Interviewer: The target is a CVNH domain-containing protein from Hypocreales, possibly just one domain of it: MKYSAIILSAGLVATAAAKDVSVCKGTGFTECIPITSAWTCDNLESKDGRPFVSGKVTSWGSCDIFSKSGCTGISNTVDTDGWSKFPFDVLSIRC

The starting binder is a nanobody, numbered sequentially rather than by an antibody scheme: DVQLVESGGGLVQPGGSLRLSCAASESIDPFVRMAWYRQGPGEQRELVAVIRGSGSAEYADSVKGRFTISRDNAKNMVYLLMSNLRPEDTAVYYCNRFRDTPWGQGTQVTVSS

The two are predicted to dock like this:
């Protein structure tokens, strides 16, 4: 039924859905905190000044990661496979 | 760990209003953004509204013009004023912040005639 008419597909419907992401201060998914992000840009705050250097989506789908606050700078995608080492220090995220 | 407790939900008729409250167990950093989410039966949790430390707010398209998020940092409270409620607003509503906070039990809002 849902999939017979298709598409439909969850991808389009997911624009509002919140996603859970693990962002980590050590490579290889070590020293992690959980965050929840969706269609707004969220700056990653590091209270001890250490950058987030690895991470993965723990729910479903993917998010855009950015090298500067405000979802600016160099960007890439993080998904459920994740990055055992991000291609840059990640300062903001939008899912 | 900060704990967030949602309240104020209930059964309401279409077109009605409710005000949800979110009480924090300790001071919320005034610069941390706060948000309301909701999850309907069989659906994924969705972001409904965000309020930033500056006081600026953003809303999902489905609730713009009907919902208002606000915060009172002195009382460690976040609110969601919901007006002109529709059956599709039926969900468990949760408040949370960006990171590192367990989800509370939420508060059920049911919009039904």
């Amino acid at each position: 039924m849902k999939y017979s008419a298709i598409i439909l597909s969850a991808g389009l419907v997911a624009t509002a859905a919140a996603k859970d992401v693990s962002v980590c201060k050590g490579t290889g998914f070590t020293e992690c905190i959980p965050i929840t992000s969706a269609w707004t840009c969220d700056n990653l705050e590091s209270k001890d000044g250490r950058p987030f250097v690895s991470g993965k989506v723990t729910s479903w789908g993917s998010c855009d990661i950015f090298s500067k606050s405000g979802c600016t700078g160099i960007s890439n995608t993080v998904d459920t496979d994740g990055w055992s080492k991000f291609p840059f220090d990640v300062l903001s995220i939008r899912c | 760990d900060v704990q967030l407790v949602e309240s104020g939900g209930g059964l309401v008729q279409p077109g009605g209003s409710l005000r949800l409250s979110c009480a924090a167990s300790e001071s919320i950093d005034p610069f941390v953004r706060m948000a309301w989410y909701r999850q309907g039966p069989g659906e994924q949790r969705e972001l409904v509204a965000v309020i930033r430390g500056s006081g600026s707010a953003e809303y999902a398209d489905s609730v713009k013009g009907r919902f208002t998020i606000s915060r009172d940092n002195a009382k460690n409270m976040v609110y969601l004023l919901m007006s002109n409620l529709r059956p599709e607003d039926t969900a468990v509503y949760y408040c949370n912040r960006f990171r590192d906070t367990p989800w509370g039990q939420g508060t059920q809002v049911t919009v039904s005639s």

How does it sit?

Designer: Every structure and binding outcome here is a prediction from modeled complexes, not a measurement. The binder's framework lies along the target's Ala16 to Ala18, Ala38 to Thr40, and Trp60. From CDR1, Arg33 forms a salt bridge with target Asp42, while CDR2 meets target Trp39 to Cys41. In CDR3, Phe98 pairs its backbone with target Thr36, and Arg99 rests on target Ile33 and Ile35.

Interviewer: Each trial mutates the best binder so far, the incumbent. Assume R99G is introduced. Is binding predicted to drop?

Designer: Yes, it's predicted to drop. Arg99 covers the two target isoleucines and hydrogen-bonds to the backbone of Glu45. Glycine has no side chain for either job, and the variant has no reliable pose.

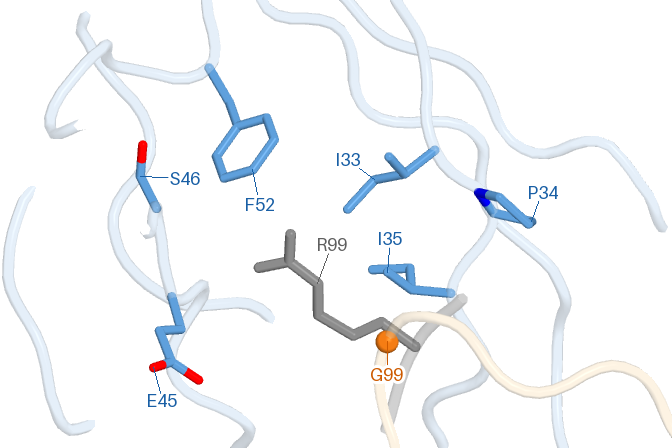
R99G overlaid on the earlier pose near target Ile33, Ile35 and Glu45, with the old side chain gray, the new residue orange and the target blue. These views use one predicted model apiece and draw its polar contacts as dashes; the description keeps to bonds found in a majority of the models.

Interviewer: Weaker or stronger: the binder with V32T and R99F?

Designer: Stronger, by prediction, so this becomes the incumbent. Phe99 gives up arginine's hydrogen bond but packs against target Ile33, Ile35, Glu45 and Lys47. In CDR1, Thr32 grazes target Glu45, where valine had no steady contact. A nonpolar ring plausibly suits the isoleucines, though this trial can't divide the credit.

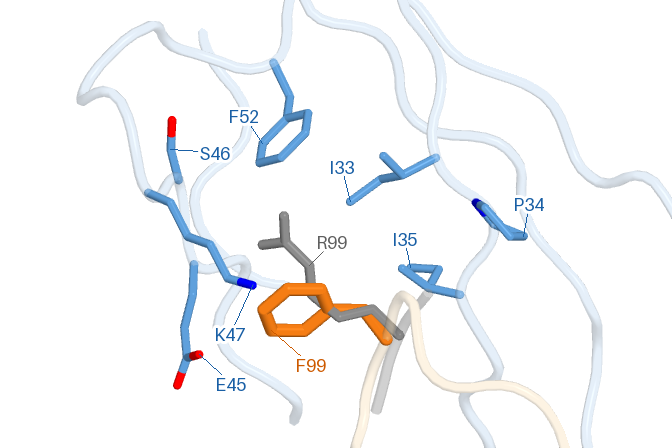
R99F beside target Ile33, Ile35, Glu45 and Lys47.

Interviewer: Does D100Q loosen the binder's hold?

Designer: Yes, the predicted hold is greatly reduced. Asp100 in CDR3 only brushes target Pro34, and the longer, neutral glutamine leaves the model without a dependable pose. So faint a contact doesn't explain the loss.

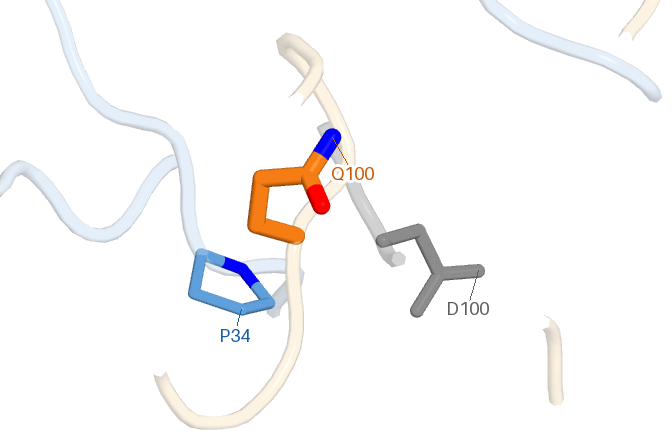
D100Q beside target Pro34.

Interviewer: If F99G were the only difference from the incumbent, would binding remain the same?

Designer: No, it's expected to fall sharply. The ring covering target Ile33 and Ile35 is gone, and no convincing pose emerges. Lost packing and a floppier loop could both contribute.

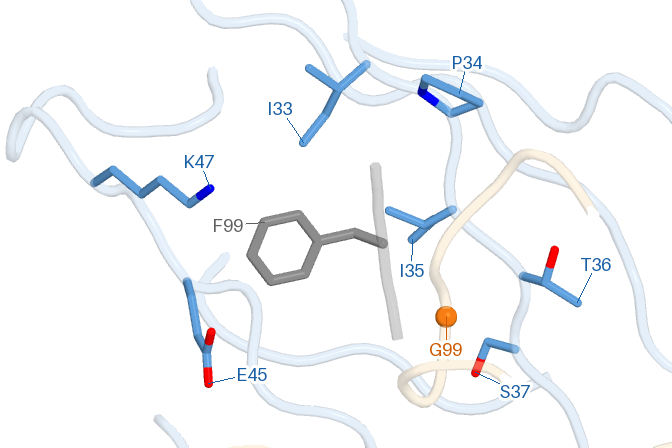
F99G overlaid on the earlier pose near target Ile33, Ile35 and Lys47.

Interviewer: Say whether F98Y with F99N raises binding.

Designer: It doesn't; it lowers predicted binding. The incumbent's two rings cover target Ile33, Ile35, Leu44 and Ile93 between them. Both replacements are more polar, which may suit that greasy surface poorly, but the pose is uncertain and neither can be blamed alone.

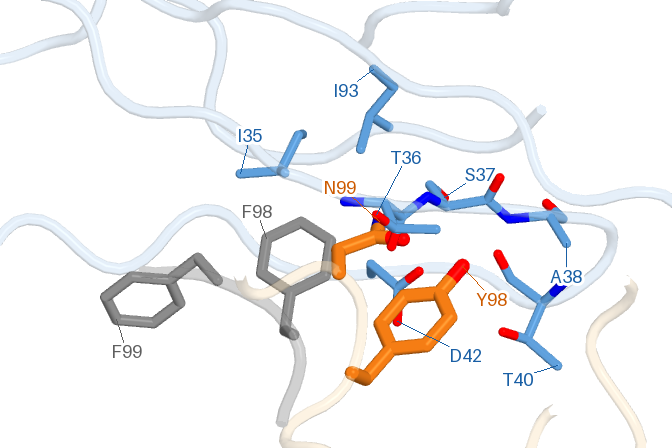
F98Y and F99N overlaid on the earlier pose near target Ile35, Asp42 and Ile93.

Interviewer: Assume R33H and Y59A go in. Is a drop predicted?

Designer: Yes, a drop, with no trustworthy pose. Histidine is shorter than arginine and mostly uncharged, so it probably can't keep the salt bridge to target Asp42. Tyr59 in CDR2 only skims target Trp39, but losing its ring may matter too.

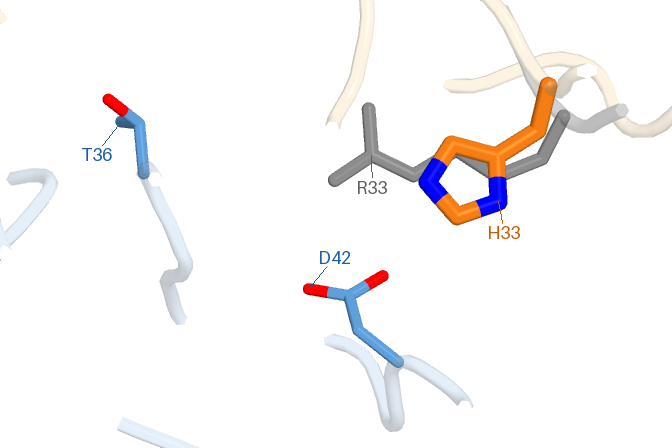
R33H beside target Thr36 and Asp42.

Interviewer: Weaker or stronger with R33G and E58L?

Designer: Much weaker in the prediction, and the binder can't be placed reliably. Glycine removes the charge facing target Asp42, while leucine replaces a CDR2 glutamate lying against target Trp39 and Thr40. Either could be costly.

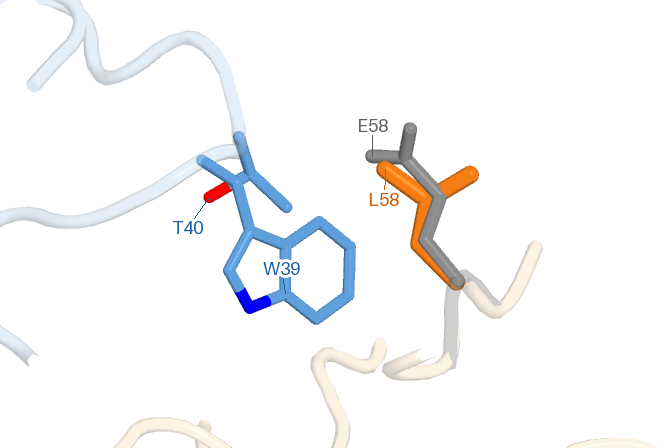
E58L overlaid on the earlier pose near target Trp39 and Thr40.

Interviewer: Do R33K and F98Y reduce the hold?

Designer: No, the predicted hold is about the same, so the incumbent stays. Lys33 keeps the salt bridge to target Asp42 and adds hydrogen bonds to Thr40 and the Cys41 backbone. Tyr98 still pairs with target Thr36, but trades packing on Ile35, Leu44 and Ile93 for hydrogen bonds to the backbones of Asn43 and Glu45. Gains and losses may cancel.

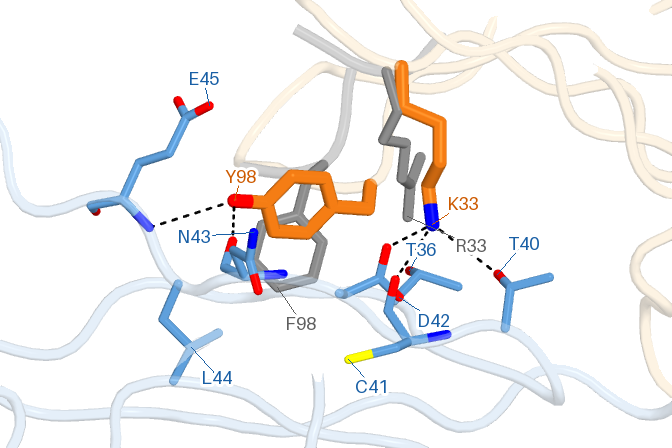
F98Y and R33K among target Thr40, Asp42, Asn43 and Glu45.

Interviewer: With Y59G and D100S as the only differences, would binding remain the same?

Designer: No, computed binding falls steeply and the pose is unresolved. Tyr59 and Asp100 make only glancing contact with target Trp39 and Pro34, respectively, so the contacts don't account for it. Glycine might unsettle the binder's own fold.

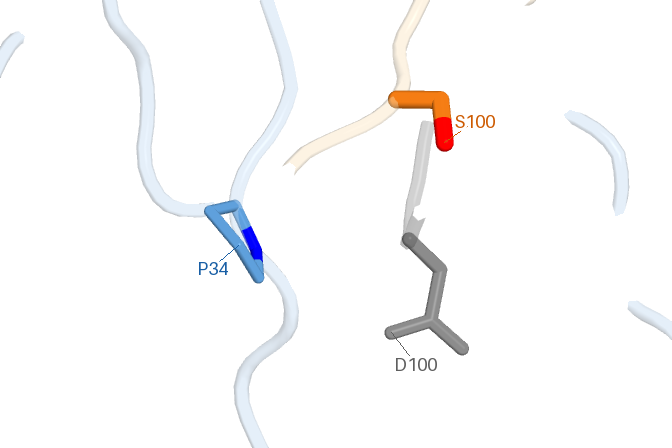
D100S overlaid on the earlier pose near target Pro34.

Interviewer: Say whether V50Q with F99M raises binding.

Designer: It doesn't; predicted binding is roughly flat, and neither is kept. Gln50 in CDR2 packs on target Thr40 as valine does, adding a hydrogen bond. Met99 still covers target Ile33 and Ile35, reaching Leu44 instead of Lys47. That suggests a sizable nonpolar side chain can serve without being aromatic.

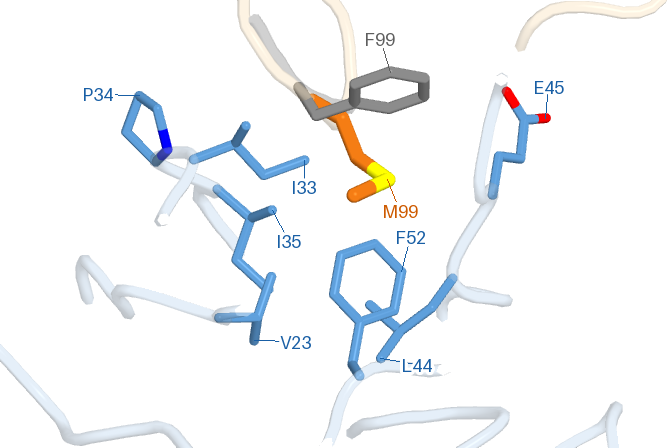
F99M beside target Ile33, Ile35 and Leu44.

Interviewer: Assume F98L is introduced. Is binding predicted to drop?

Designer: No, it's predicted to rise, giving a new incumbent. Leu98 retains the backbone bond to target Thr36 and the packing on Ile35 and Asp42, while letting go of Leu44 and Ile93. The binder's Phe99 now reaches target Leu44 and Phe52. The smaller leucine seems to make room for its neighbor.

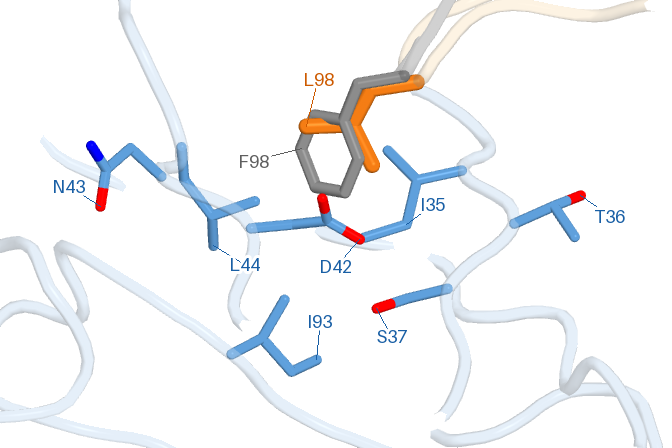
F98L beside target Ile35, Thr36, Asp42 and Leu44.

Interviewer: Weaker or stronger with F99R?

Designer: Weaker, the model says. The restored arginine hydrogen-bonds to target Glu45's backbone and still touches Ile33, but loses Ile35, Leu44 and Phe52. The binder's Arg97 also ends up near target Lys47, a like charge. A new hydrogen bond from the binder's Thr32 to Glu45 apparently can't compensate.

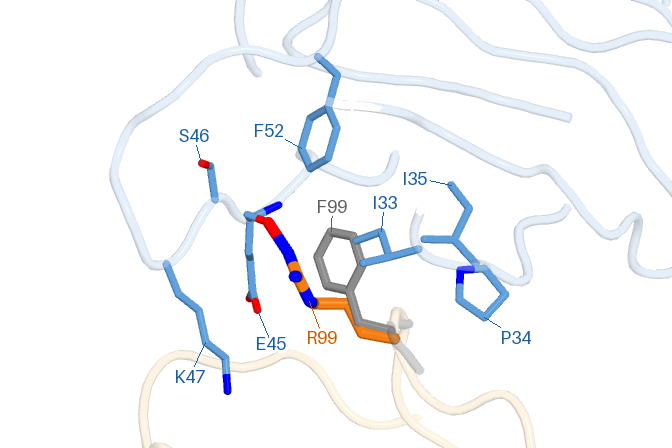
F99R beside target Ile33, Ile35, Glu45 and Phe52.

Interviewer: Do G55L and D100Q weaken the hold?

Designer: Yes, the modeled hold is far weaker, with no credible pose. In this incumbent, Asp100 packs on target Ile33 and pairs its backbone with Pro34. Gly55 has no steady target contact, though leucine might strain the CDR2 loop. Their effects can't be separated.

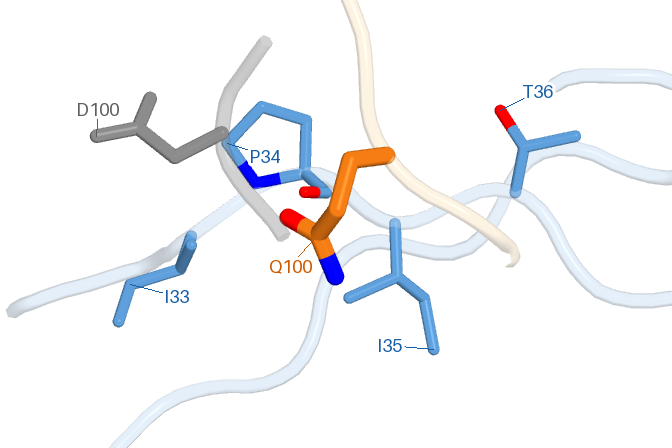
D100Q overlaid on the earlier pose near target Ile33 and Pro34.

Interviewer: If F99K were the only difference, would binding remain the same?

Designer: No, it's predicted to decrease. Lys99 packs only against target Glu45, abandoning Ile33, Ile35, Leu44 and Phe52. The binder's Leu98 picks up Leu44, but as with arginine, a charged tip seems a poor match for this nonpolar patch.

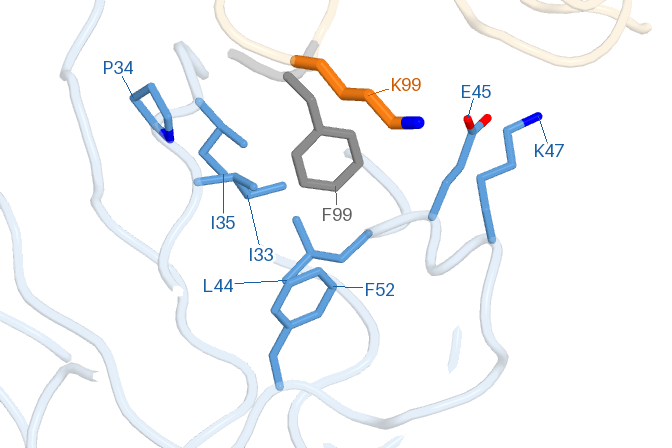
F99K beside target Ile33, Ile35, Glu45 and Phe52.

Interviewer: Say whether F31S with D100Q raises binding.

Designer: It does in the prediction, and both mutations join the incumbent. Gln100 keeps the backbone bond to target Pro34, packs on Pro34 and Ile35 rather than Ile33, and hydrogen-bonds to Asp20 and Thr36. Its amide can donate a hydrogen bond to Asp20, which a charged aspartate cannot. Ser31 in CDR1 grazes target Glu45, where phenylalanine had no steady contact, and the binder's Leu47 loses its backbone bond to target Ala16. Since D100Q fares badly in both earlier settings, the gain belongs to the pair in this background.

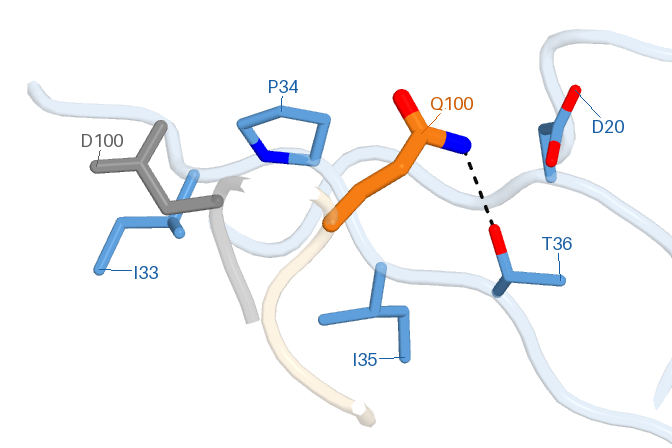
D100Q beside target Asp20, Pro34, Ile35 and Thr36.

Interviewer: Assume P30S and A57T are introduced. Is a drop predicted?

Designer: No, binding is predicted to stay about level, and the incumbent stands. These CDR1 and CDR2 positions have no steady target contact before or after. The binder's Leu47 regains its bond to target Ala16 but loses one to Trp39.

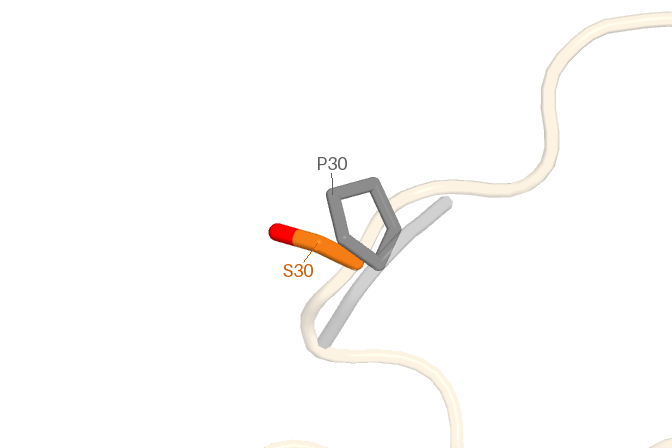
P30S, with no target residue close enough to draw.

Interviewer: Weaker or stronger with L98Y?

Designer: Far weaker, as computed. Tyr98 keeps the backbone bond to target Thr36 and gains a hydrogen bond to Asn43's backbone, but leaves Ile35. The binder's Gln100 loses target Asp20 and Ile35, and its Arg33 loses a bond to Thr36. The bulkier, polar ring appears to disturb its neighbors, outweighing Leu47's recovered bond to target Ala16.

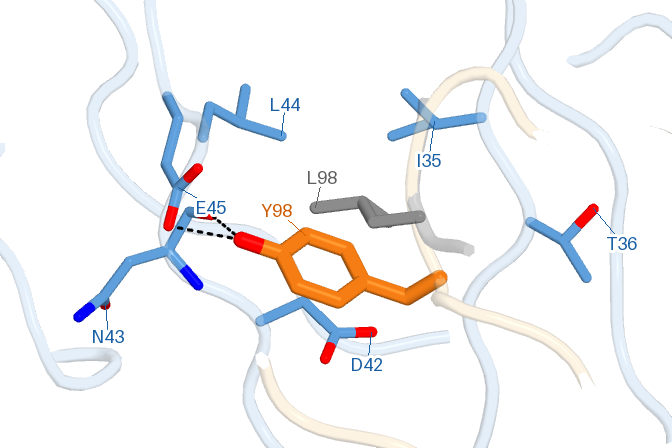
L98Y beside target Ile35, Thr36, Asp42 and Asn43.

Interviewer: Which design is best overall?

Designer: The one carrying F31S, V32T, F98L, R99F and D100Q. It's predicted to bind far better than the start, with moderate confidence in the modeled interface: DVQLVESGGGLVQPGGSLRLSCAASESIDPSTRMAWYRQGPGEQRELVAVIRGSGSAEYADSVKGRFTISRDNAKNMVYLLMSNLRPEDTAVYYCNRLFQTPWGQGTQVTVSS

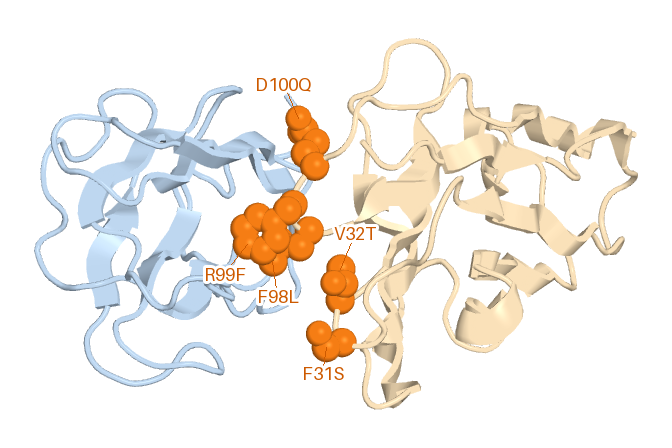
The whole final complex, with the target pale blue, the binder pale orange and the side chains that differ from the start as orange spheres.

Interviewer: What does this target want from a binder?

Designer: The predictions favor a CDR3 that pairs its backbone with target Pro34 and Thr36 and covers the nonpolar patch of Ile33, Ile35, Leu44 and Phe52. That means leucine at binder position 98, leaving room for a large hydrophobic side chain such as phenylalanine at 99. Glutamine at 100 can reach target Asp20, but is favored only alongside Ser31 and Leu98.

They also favor a long, positive side chain at binder position 33 facing target Asp42, though the evidence comes from paired mutations. The binder's Leu47, Val50, Glu58 and Ala60 supply the packing around target Trp39 and Thr40. The predictions argue against glycine or a positive charge at 99, and against tyrosine in place of Leu98. Extra hydrogen bonds don't appear to repay lost nonpolar packing on this patch.